# Side-chain substitutions in a nanobody against a PIN domain protein

The target was a PIN domain-containing protein from Cyanobacteriota.

Target sequence: MKIPNSPIILDACCILNFYASDHFLEILLAINAQFYVTLVVQEKELQKLQKQKNNDNQEMNVLEIAIAQELLKVVDFESEEEAELFVNYAFQIDDGEAASCAIAVSRGWAIATDDRRAISFIKSEELSLEILSTLDLIKYWSEAANLDSLELREVLEVIRVEGRYVPHKSHPLHSWWETAINIS

Starting nanobody, numbered sequentially rather than by an antibody scheme: EVQLVESGGGLVQAGGSLRLFCAASGFTFSDYEMSWLRQAPGKRREWVALILINGRTFYADSVKDRFTISRDNAKNTVSLQMNSLKPEDTAIYFCARLTDDDDDDGGPGGLYWGQGTQVTVSS

Structure prediction before any mutation:
């Protein structure tokens, strides 16, 4: 499995699953790429994480730490051309994925998403985007960190339960997932 | 129910000004990016302006420096100030709420736009 040489924009689902795994910083550090999230996604889809932190702990949550350390950078539109792409894509897919696609297309970056509508849109429009999944990045990290089979199963089980994530049968890593999560 | 109602269109002489308004209801207005689009007779719909939830604005080259998009989250309105109007600005103008995150229960995600308001610029 190859990590692209370009920056990678993470969609909300990828970020939420990494957060739920309790290994958010480790995953970002293990992958030799600059990660971004769009300002659209940060403001619309990640606010719940920021609001929940105040109940029991005054410390920065791990998402805030990742941004403060520039392991995950926030990116916004830099041109009217990117804004036009965003509006046009938002006719077909939700605005979080539309923002990610607009910037990725404009700058030649890769996108990490599990959303089947967004993936289908990218293919049907013949956008030349490299697409990564949550599982592509988890698998890469697990190998780089030398997780044993029980550690990997635990990570995937937390993502399944807390992130409500199950890969579709057509997912390229579906058999990898089934093997890893069913280790006894 | 999501509703977007445009107003303020009309007939104006070239070089004149109009201000369009879009009244929004049925959703949490401050959570959405808003846009103006337009469609001239026999032409494809074209993007005019975008305003993000943080207030940043973007404009098509054809209207840059002549049009100003703004929002008032307290009144649930988006407006478009159009100055130095030209005959080629003649179109039906639409206010659009951009697609929210899709969810499995079919909530009020998706693209919404109003019925539009006609702007006619005479030479």
């Amino acid at each position: 499995m190859k990590i692209p040489n370009s920056p990678i924009i993470l969609d909300a689902c990828c970020i939420l699953n990494f957060y739920a795994s309790d290994h958010f910083l480790e995953i970002l550090l293990a992958i030799n790429a600059q990660f971004y999230v769009t300002l659209v996604v940060q403001e619309k889809e990640l606010q719940k994480l920021q609001k929940q932190k105040n109940n029991d702990n005054q410390e920065m949550n791990v998402l805030e730490i990742a941004i403060a350390q520039e392991l995950l950078k926030v990116v916004d539109f830099e041109s009217e051309e990117e804004a036009e792409l965003f509006v046009n894509y938002a006719f077909q897919i939700d605005d979080g994925e539309a923002a990610s696609c607009a910037i990725a297309v404009s700058r030649g970056w890769a996108i990490a998403t599990d959303d089947r509508r967004a993936i289908s849109f990218i293919k049907s429009e013949e956008l030349s985007l490299e697409i990564l999944s949550t599982l592509d990045l988890i698998k890469y990290w697990s190998e780089a960190a030398n997780l044993d089979s029980l550690e990997l199963r635990e990570v995937l089980e937390v993502i399944r339960v807390e992130g409500r994530y199950v890969p579709h049968k057509s997912h390229p890593l579906h058999s990898w997932w089934e093997t890893a999560i069913n280790i006894s | 129910e999501v509703q977007l109602v445009e107003s303020g269109g009309g007939l104006v002489q070239a070089g004149g000004s109009l201000r369009l308004f879009c009244a929004a209801s049925g959703f949490t207005f401050s959570d959405y990016e808003m846009s103006w689009l337009r469609q001239a007779p026999g032409k494809r719909r074209e993007w005019v302006a975008l305003i993000l939830i943080n207030g940043r604005t973007f404009y098509a080259d054809s209207v840059k420096d002549r049009f100003t998009i703004s929002r008032d989250n307290a009144k649930n309105t988006v407006s478009l100030q159009m100055n130095s109007l030209k005959p080629e600005d003649t179109a039906i103008y639409f206010c659009a709420r951009l697609t929210d995150d899709d969810d499995d229960d079919g909530g009020p995600g998706g693209l919404y736009w109003g019925q539009g308001t006609q702007v006619t610029v005479s030479s």

All structures and binding effects described here were computed, not measured.

## CDR2 and the base of CDR3

The first design carried F58L in CDR2, where the phenylalanine had rested against the target's F77, E80 and A83. Predicted affinity fell far below that of the starting design, which remained the running best. The variant could not be placed reliably on the target, so its contacts were unknown. Leucine probably could not replace the broad, flat face of the ring.

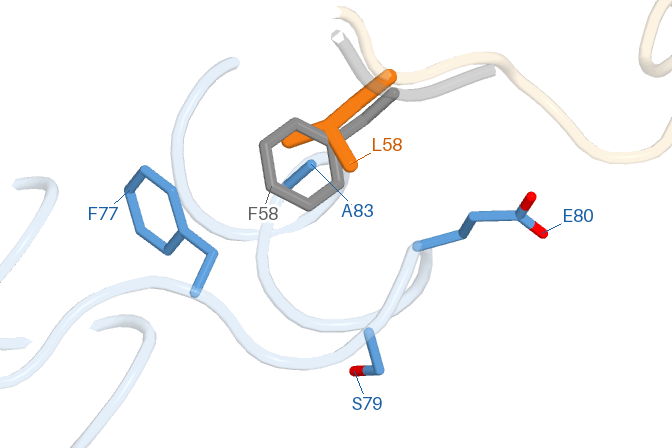
F58L beside target F77, S79, E80 and A83, with the old side chain gray, the new one orange and target residues blue. These views use one predicted model apiece and draw its polar contacts as dashes; the text follows the consensus of the predictions, so the two can differ.

L98M changed a CDR3 leucine that lay against the target's F86, V87 and A90. This binder was predicted to hold the target about as tightly as the running best, and leucine stayed. Methionine met the same residues, suggesting that this hydrophobic helix face accepted either nonpolar chain of roughly that size.

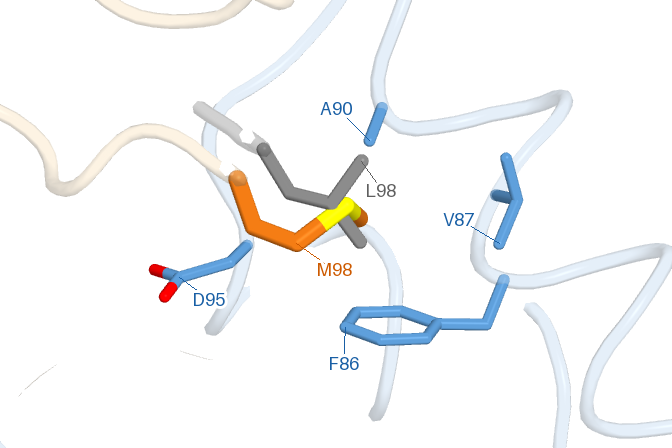
L98M with target F86, V87, A90 and D95.

Back in CDR2, N54S shortened an asparagine that only grazed the target's L39 and E43. The substitution left predicted binding essentially unchanged and was not kept. Serine still brushed target E43, and the binder's D61 no longer sat near the like charge of target E81. Position 54 apparently contributed little in this setting.

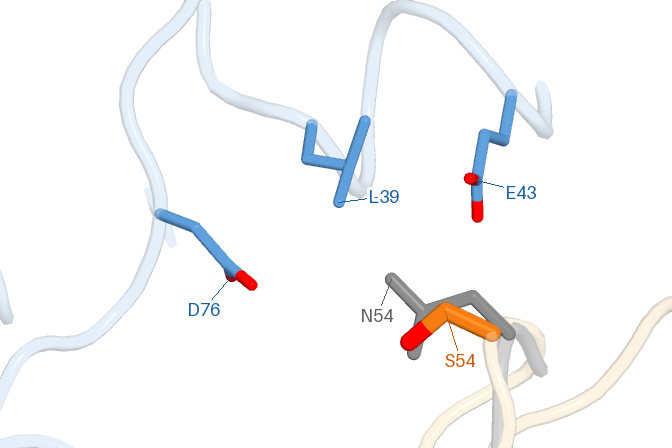
N54S with target L39, E43 and D76.

Next door, I53N replaced an isoleucine that leaned on the target's K44. In terms of predicted binding, this was a step backward, and isoleucine was retained. Asparagine made only glancing contact with target E43 and K44. Lysine has a long hydrocarbon stem beneath its charge, which a nonpolar neighbor probably covered better than a small amide could.

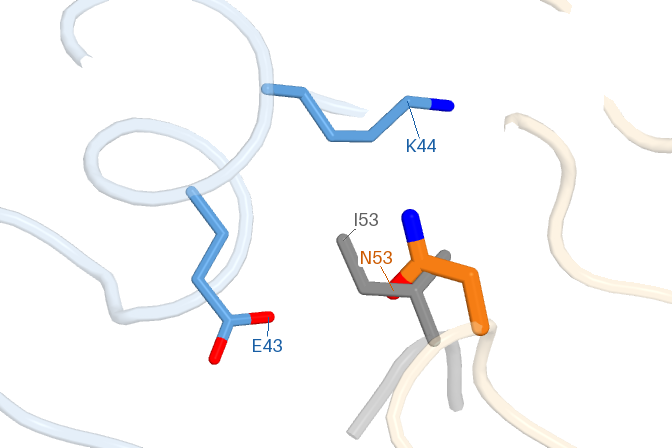
I53N with target E43 and K44.

## CDR3 and the neighboring loops

D100S altered an aspartate that formed a salt bridge with the target's K44 but also lay close to its D95. Computed affinity improved, and this design became the running best. Serine hydrogen-bonded to target K44 without bringing a negative charge near D95. The likely explanation was that relieving the repulsion was worth more than the salt bridge, especially as a polar link to the lysine survived.

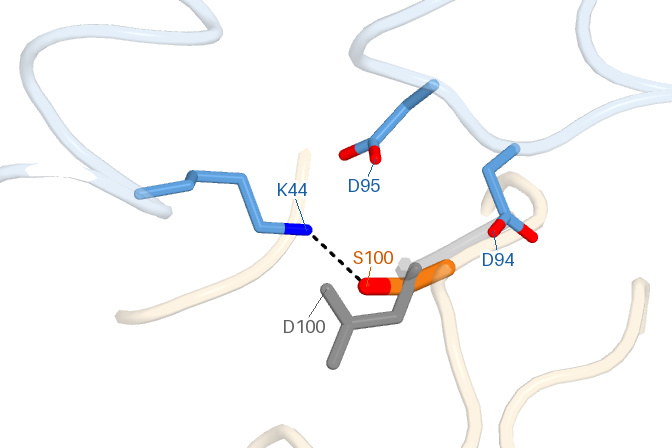
D100S with target K44, D94 and D95.

On that background came Y32I/Y59F/T99L/G107P. The binder's Y32 and G107 had no persistent target contacts, while Y59 made a backbone hydrogen bond to target E80. Binder T99 paired its main chain with those of target A90 and D95, made a further hydrogen bond to the A90 backbone, and touched I93 and D94. The combination was predicted to bind more tightly, and all four substitutions were carried forward.

L99 preserved the main-chain pairing and spread across target A90, F91, Q92 and I93. Binder I32 and P107 made no lasting contact, and F59 only skimmed target E80. The binder's L50 and F58 lost their contacts with target A83 and E80, respectively. The leucine's packing may have helped, but no substitution could be credited individually.

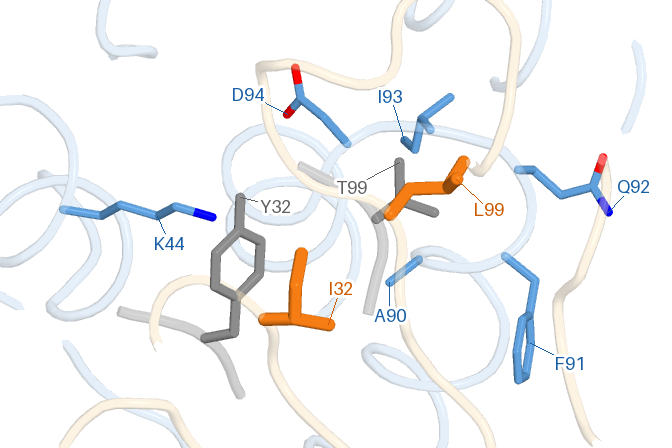
T99L and Y32I with target K44, A90, F91, Q92, I93 and D94.

Farther along CDR3, D103L replaced an aspartate in marginal contact with the target's R117. It made the binder weaker in the prediction and was dropped. The leucine found no stable partner, and contacts shifted elsewhere: binder L99 lost target I93, for example, while binder R45 gained target F91. These mixed changes did not clearly explain the decline.

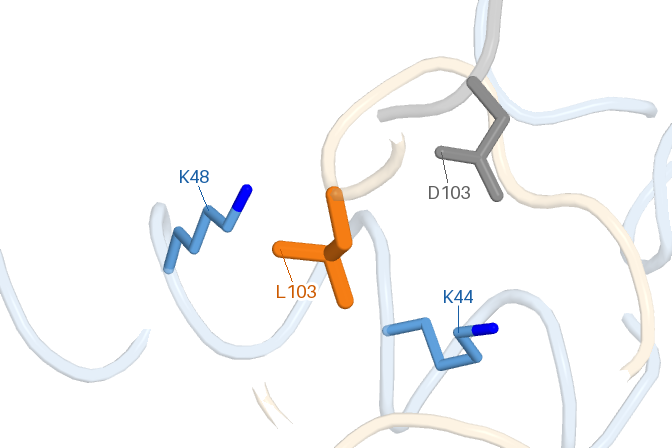
D103L with target K44 and K48, the old binder laid onto the new pose.

S35Y put a tyrosine at the end of CDR1, where serine had just reached the target's V87. For predicted binding this was a large step backward, and serine stayed. No dependable binding arrangement emerged. There was probably too little room for a ring between the body of the nanobody and the target helix.

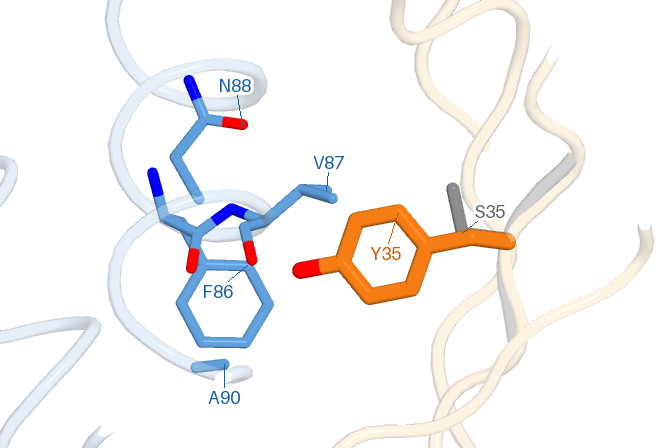
S35Y with target F86, V87, N88 and A90, the variant laid onto the earlier design's pose.

L98Y revisited the leucine that by now touched target F86, V87, A90 and F91. Modelled affinity declined from the running best, which stood. Tyrosine exchanged the F91 contact for target D95. Although binder F58 gained contacts, the binder's D31 and N54 lost hydrogen bonds to target K44 and E43, and its L50 left target V87. Since methionine had been tolerated, the bulkier, stiffer ring probably disturbed the seating of the surrounding loops.

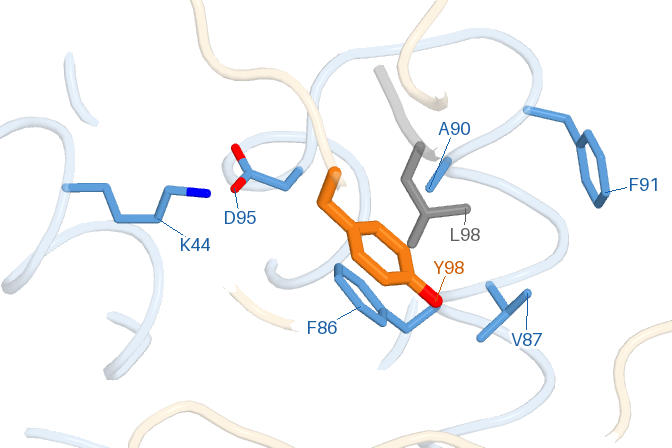
L98Y with target K44, F86, V87, A90, F91 and D95.

E33D/R56K/D102Y/P107S involved all three CDRs. Binder E33 had lain against target F86 and the like-charged D95, R56 had formed a salt bridge with target D76, and D102 and P107 had no regular partners. This design was predicted to bind far more loosely, and none of it was kept.

The shorter D33 scarcely reached target V40 and F86. Binder K56 kept the salt bridge and hydrogen-bonded to the backbone of target F77, Y102 met target E45, and S107 stayed free. Meanwhile target K44 lost its contacts with binder D31 and I53. Lost reach at position 33 was a plausible cause, though it was never tested alone.

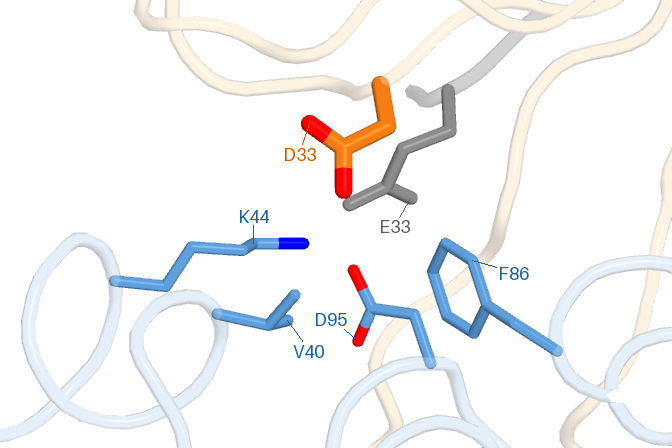
E33D with target V40, K44, F86 and D95.

L99R introduced a charge where leucine had covered the target from A90 through I93. It rendered the binder neither appreciably stronger nor weaker in the prediction, so leucine remained. Arginine kept the main-chain bonds to target A90 and D95, lay along I93 and D94, and formed a salt bridge with D94, but it also approached the target's R117. That repulsion and the loss of some hydrophobic contact may have cancelled the new attraction.

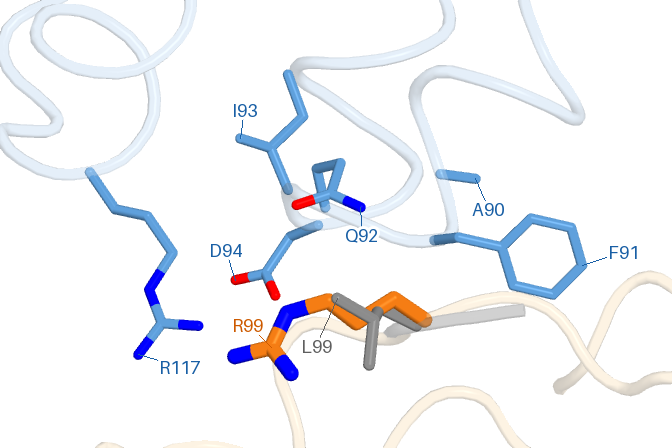
L99R with target A90, F91, Q92, I93, D94 and R117.

## CDR2 and the target surface around F77

L52R replaced a CDR2 leucine that sat against the target's F77. In terms of computed binding it was an improvement, and it became the running best. Arginine gave up F77, lay against target V40 and formed a salt bridge with target E43. Binder E33 and D101 also eased away from target D95. Unlike the arginine at position 99, this one found an acid without a close positive neighbor on the target, which may explain the gain.

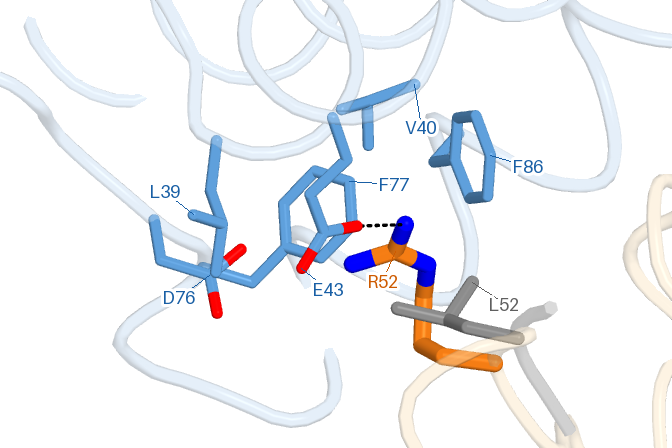
L52R with target L39, V40, E43, D76, F77 and F86.

R56M removed an arginine that made a salt bridge with target D76 and a hydrogen bond to the backbone of target F77. Predicted affinity dropped, and the running best was unchanged. Methionine hardly touched D76. Binder R52 took up a salt bridge to that aspartate, while binder E33 lost its own to target K44. Evidently R52 did not make up for the missing charged donor at position 56.

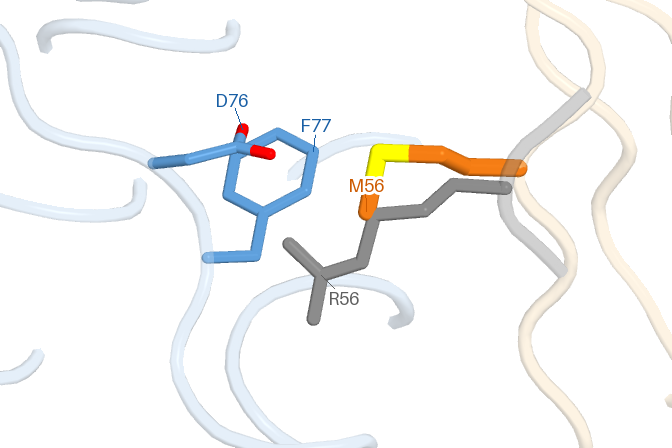
R56M with target D76 and F77.

R56W exchanged the same arginine, with its links to target D76 and F77, for tryptophan. This binder too was expected to hold the target more loosely, and arginine stayed. The ring settled on target L39, binder R52 again paired with D76, and the bridge from binder E33 to target K44 again disappeared. Together, these designs suggested that hydrophobic bulk was a poor substitute for polar bonds here.

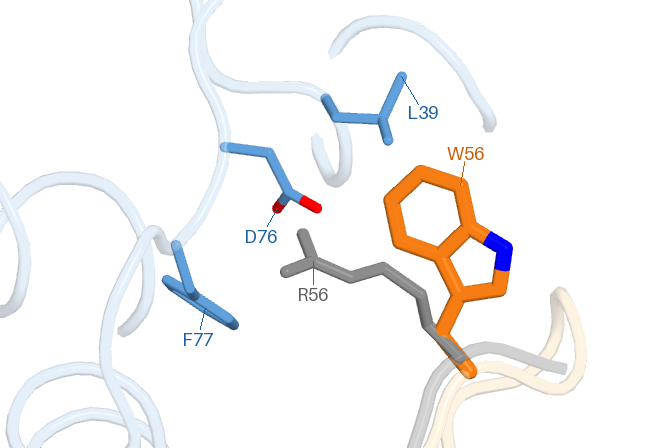
R56W with target L39, D76 and F77.

## Across the three CDRs

S35D/F58W/L99F/D101T changed residues throughout the interface. Binder S35 had touched target V87, F58 had covered target F77, E80 and A83, L99 had held the target segment from A90 to D95, and D101 had lain against the like-charged target E45. The substitutions rendered the binder far weaker in the prediction and were discarded. With no trustworthy model of the complex, the cause stayed uncertain. A charge beside target V87 and an oversized ring at binder position 58 were both reasonable suspects.

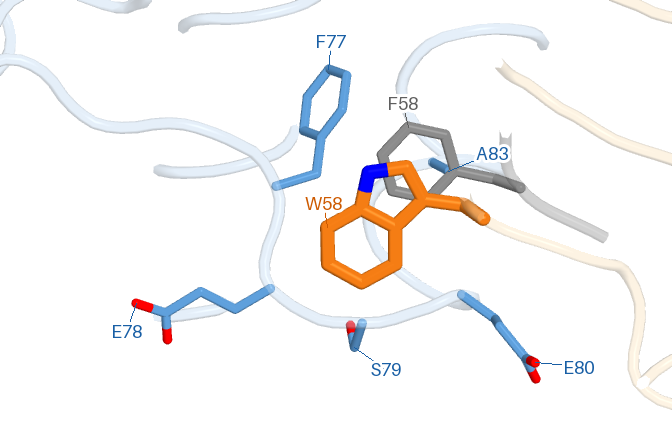
F58W with target F77, E78, S79, E80 and A83.

## The whole interface

The best design overall carried Y32I/L52R/Y59F/T99L/D100S/G107P. It was predicted to bind far better than the starting nanobody, with a confidently modelled interface.

Final sequence: EVQLVESGGGLVQAGGSLRLFCAASGFTFSDIEMSWLRQAPGKRREWVALIRINGRTFFADSVKDRFTISRDNAKNTVSLQMNSLKPEDTAIYFCARLLSDDDDDGPPGGLYWGQGTQVTVSS

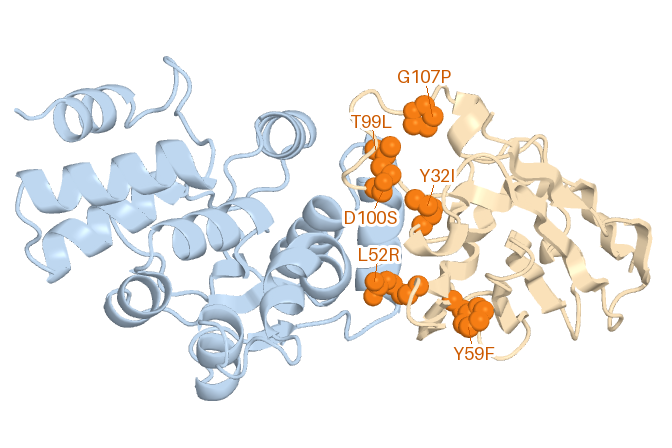
The final complex, with the target pale blue, the binder pale orange and side chains that differ from the start as orange spheres.

The predictions favored a hydrophobic center over the target's F86, V87, A90 and F91, supplied by binder L50 and L98 together with L37, W47, Y112 and W113. Fit mattered: the preferred binder residues were leucine or methionine at 98, a small serine at 35, phenylalanine at 58 against target F77 and A83, and nonpolar isoleucine at 53 against target K44. Binder position 99 paired its backbone with target A90 and D95, and accepted leucine or arginine about equally.

Around that center, the predictions favored positive side chains facing the target's acids, with binder R52 at target E43 and R56 at target D76. They also preferred a neutral hydrogen-bonding residue at 100, between target K44 and D95, and, less certainly, the native acids at 33 and 103. The binder changes to avoid, by these predictions, were bulky rings at 35 or 98, loss of the ring at 58, a small polar residue at 53, and an uncharged hydrophobic side chain at 56.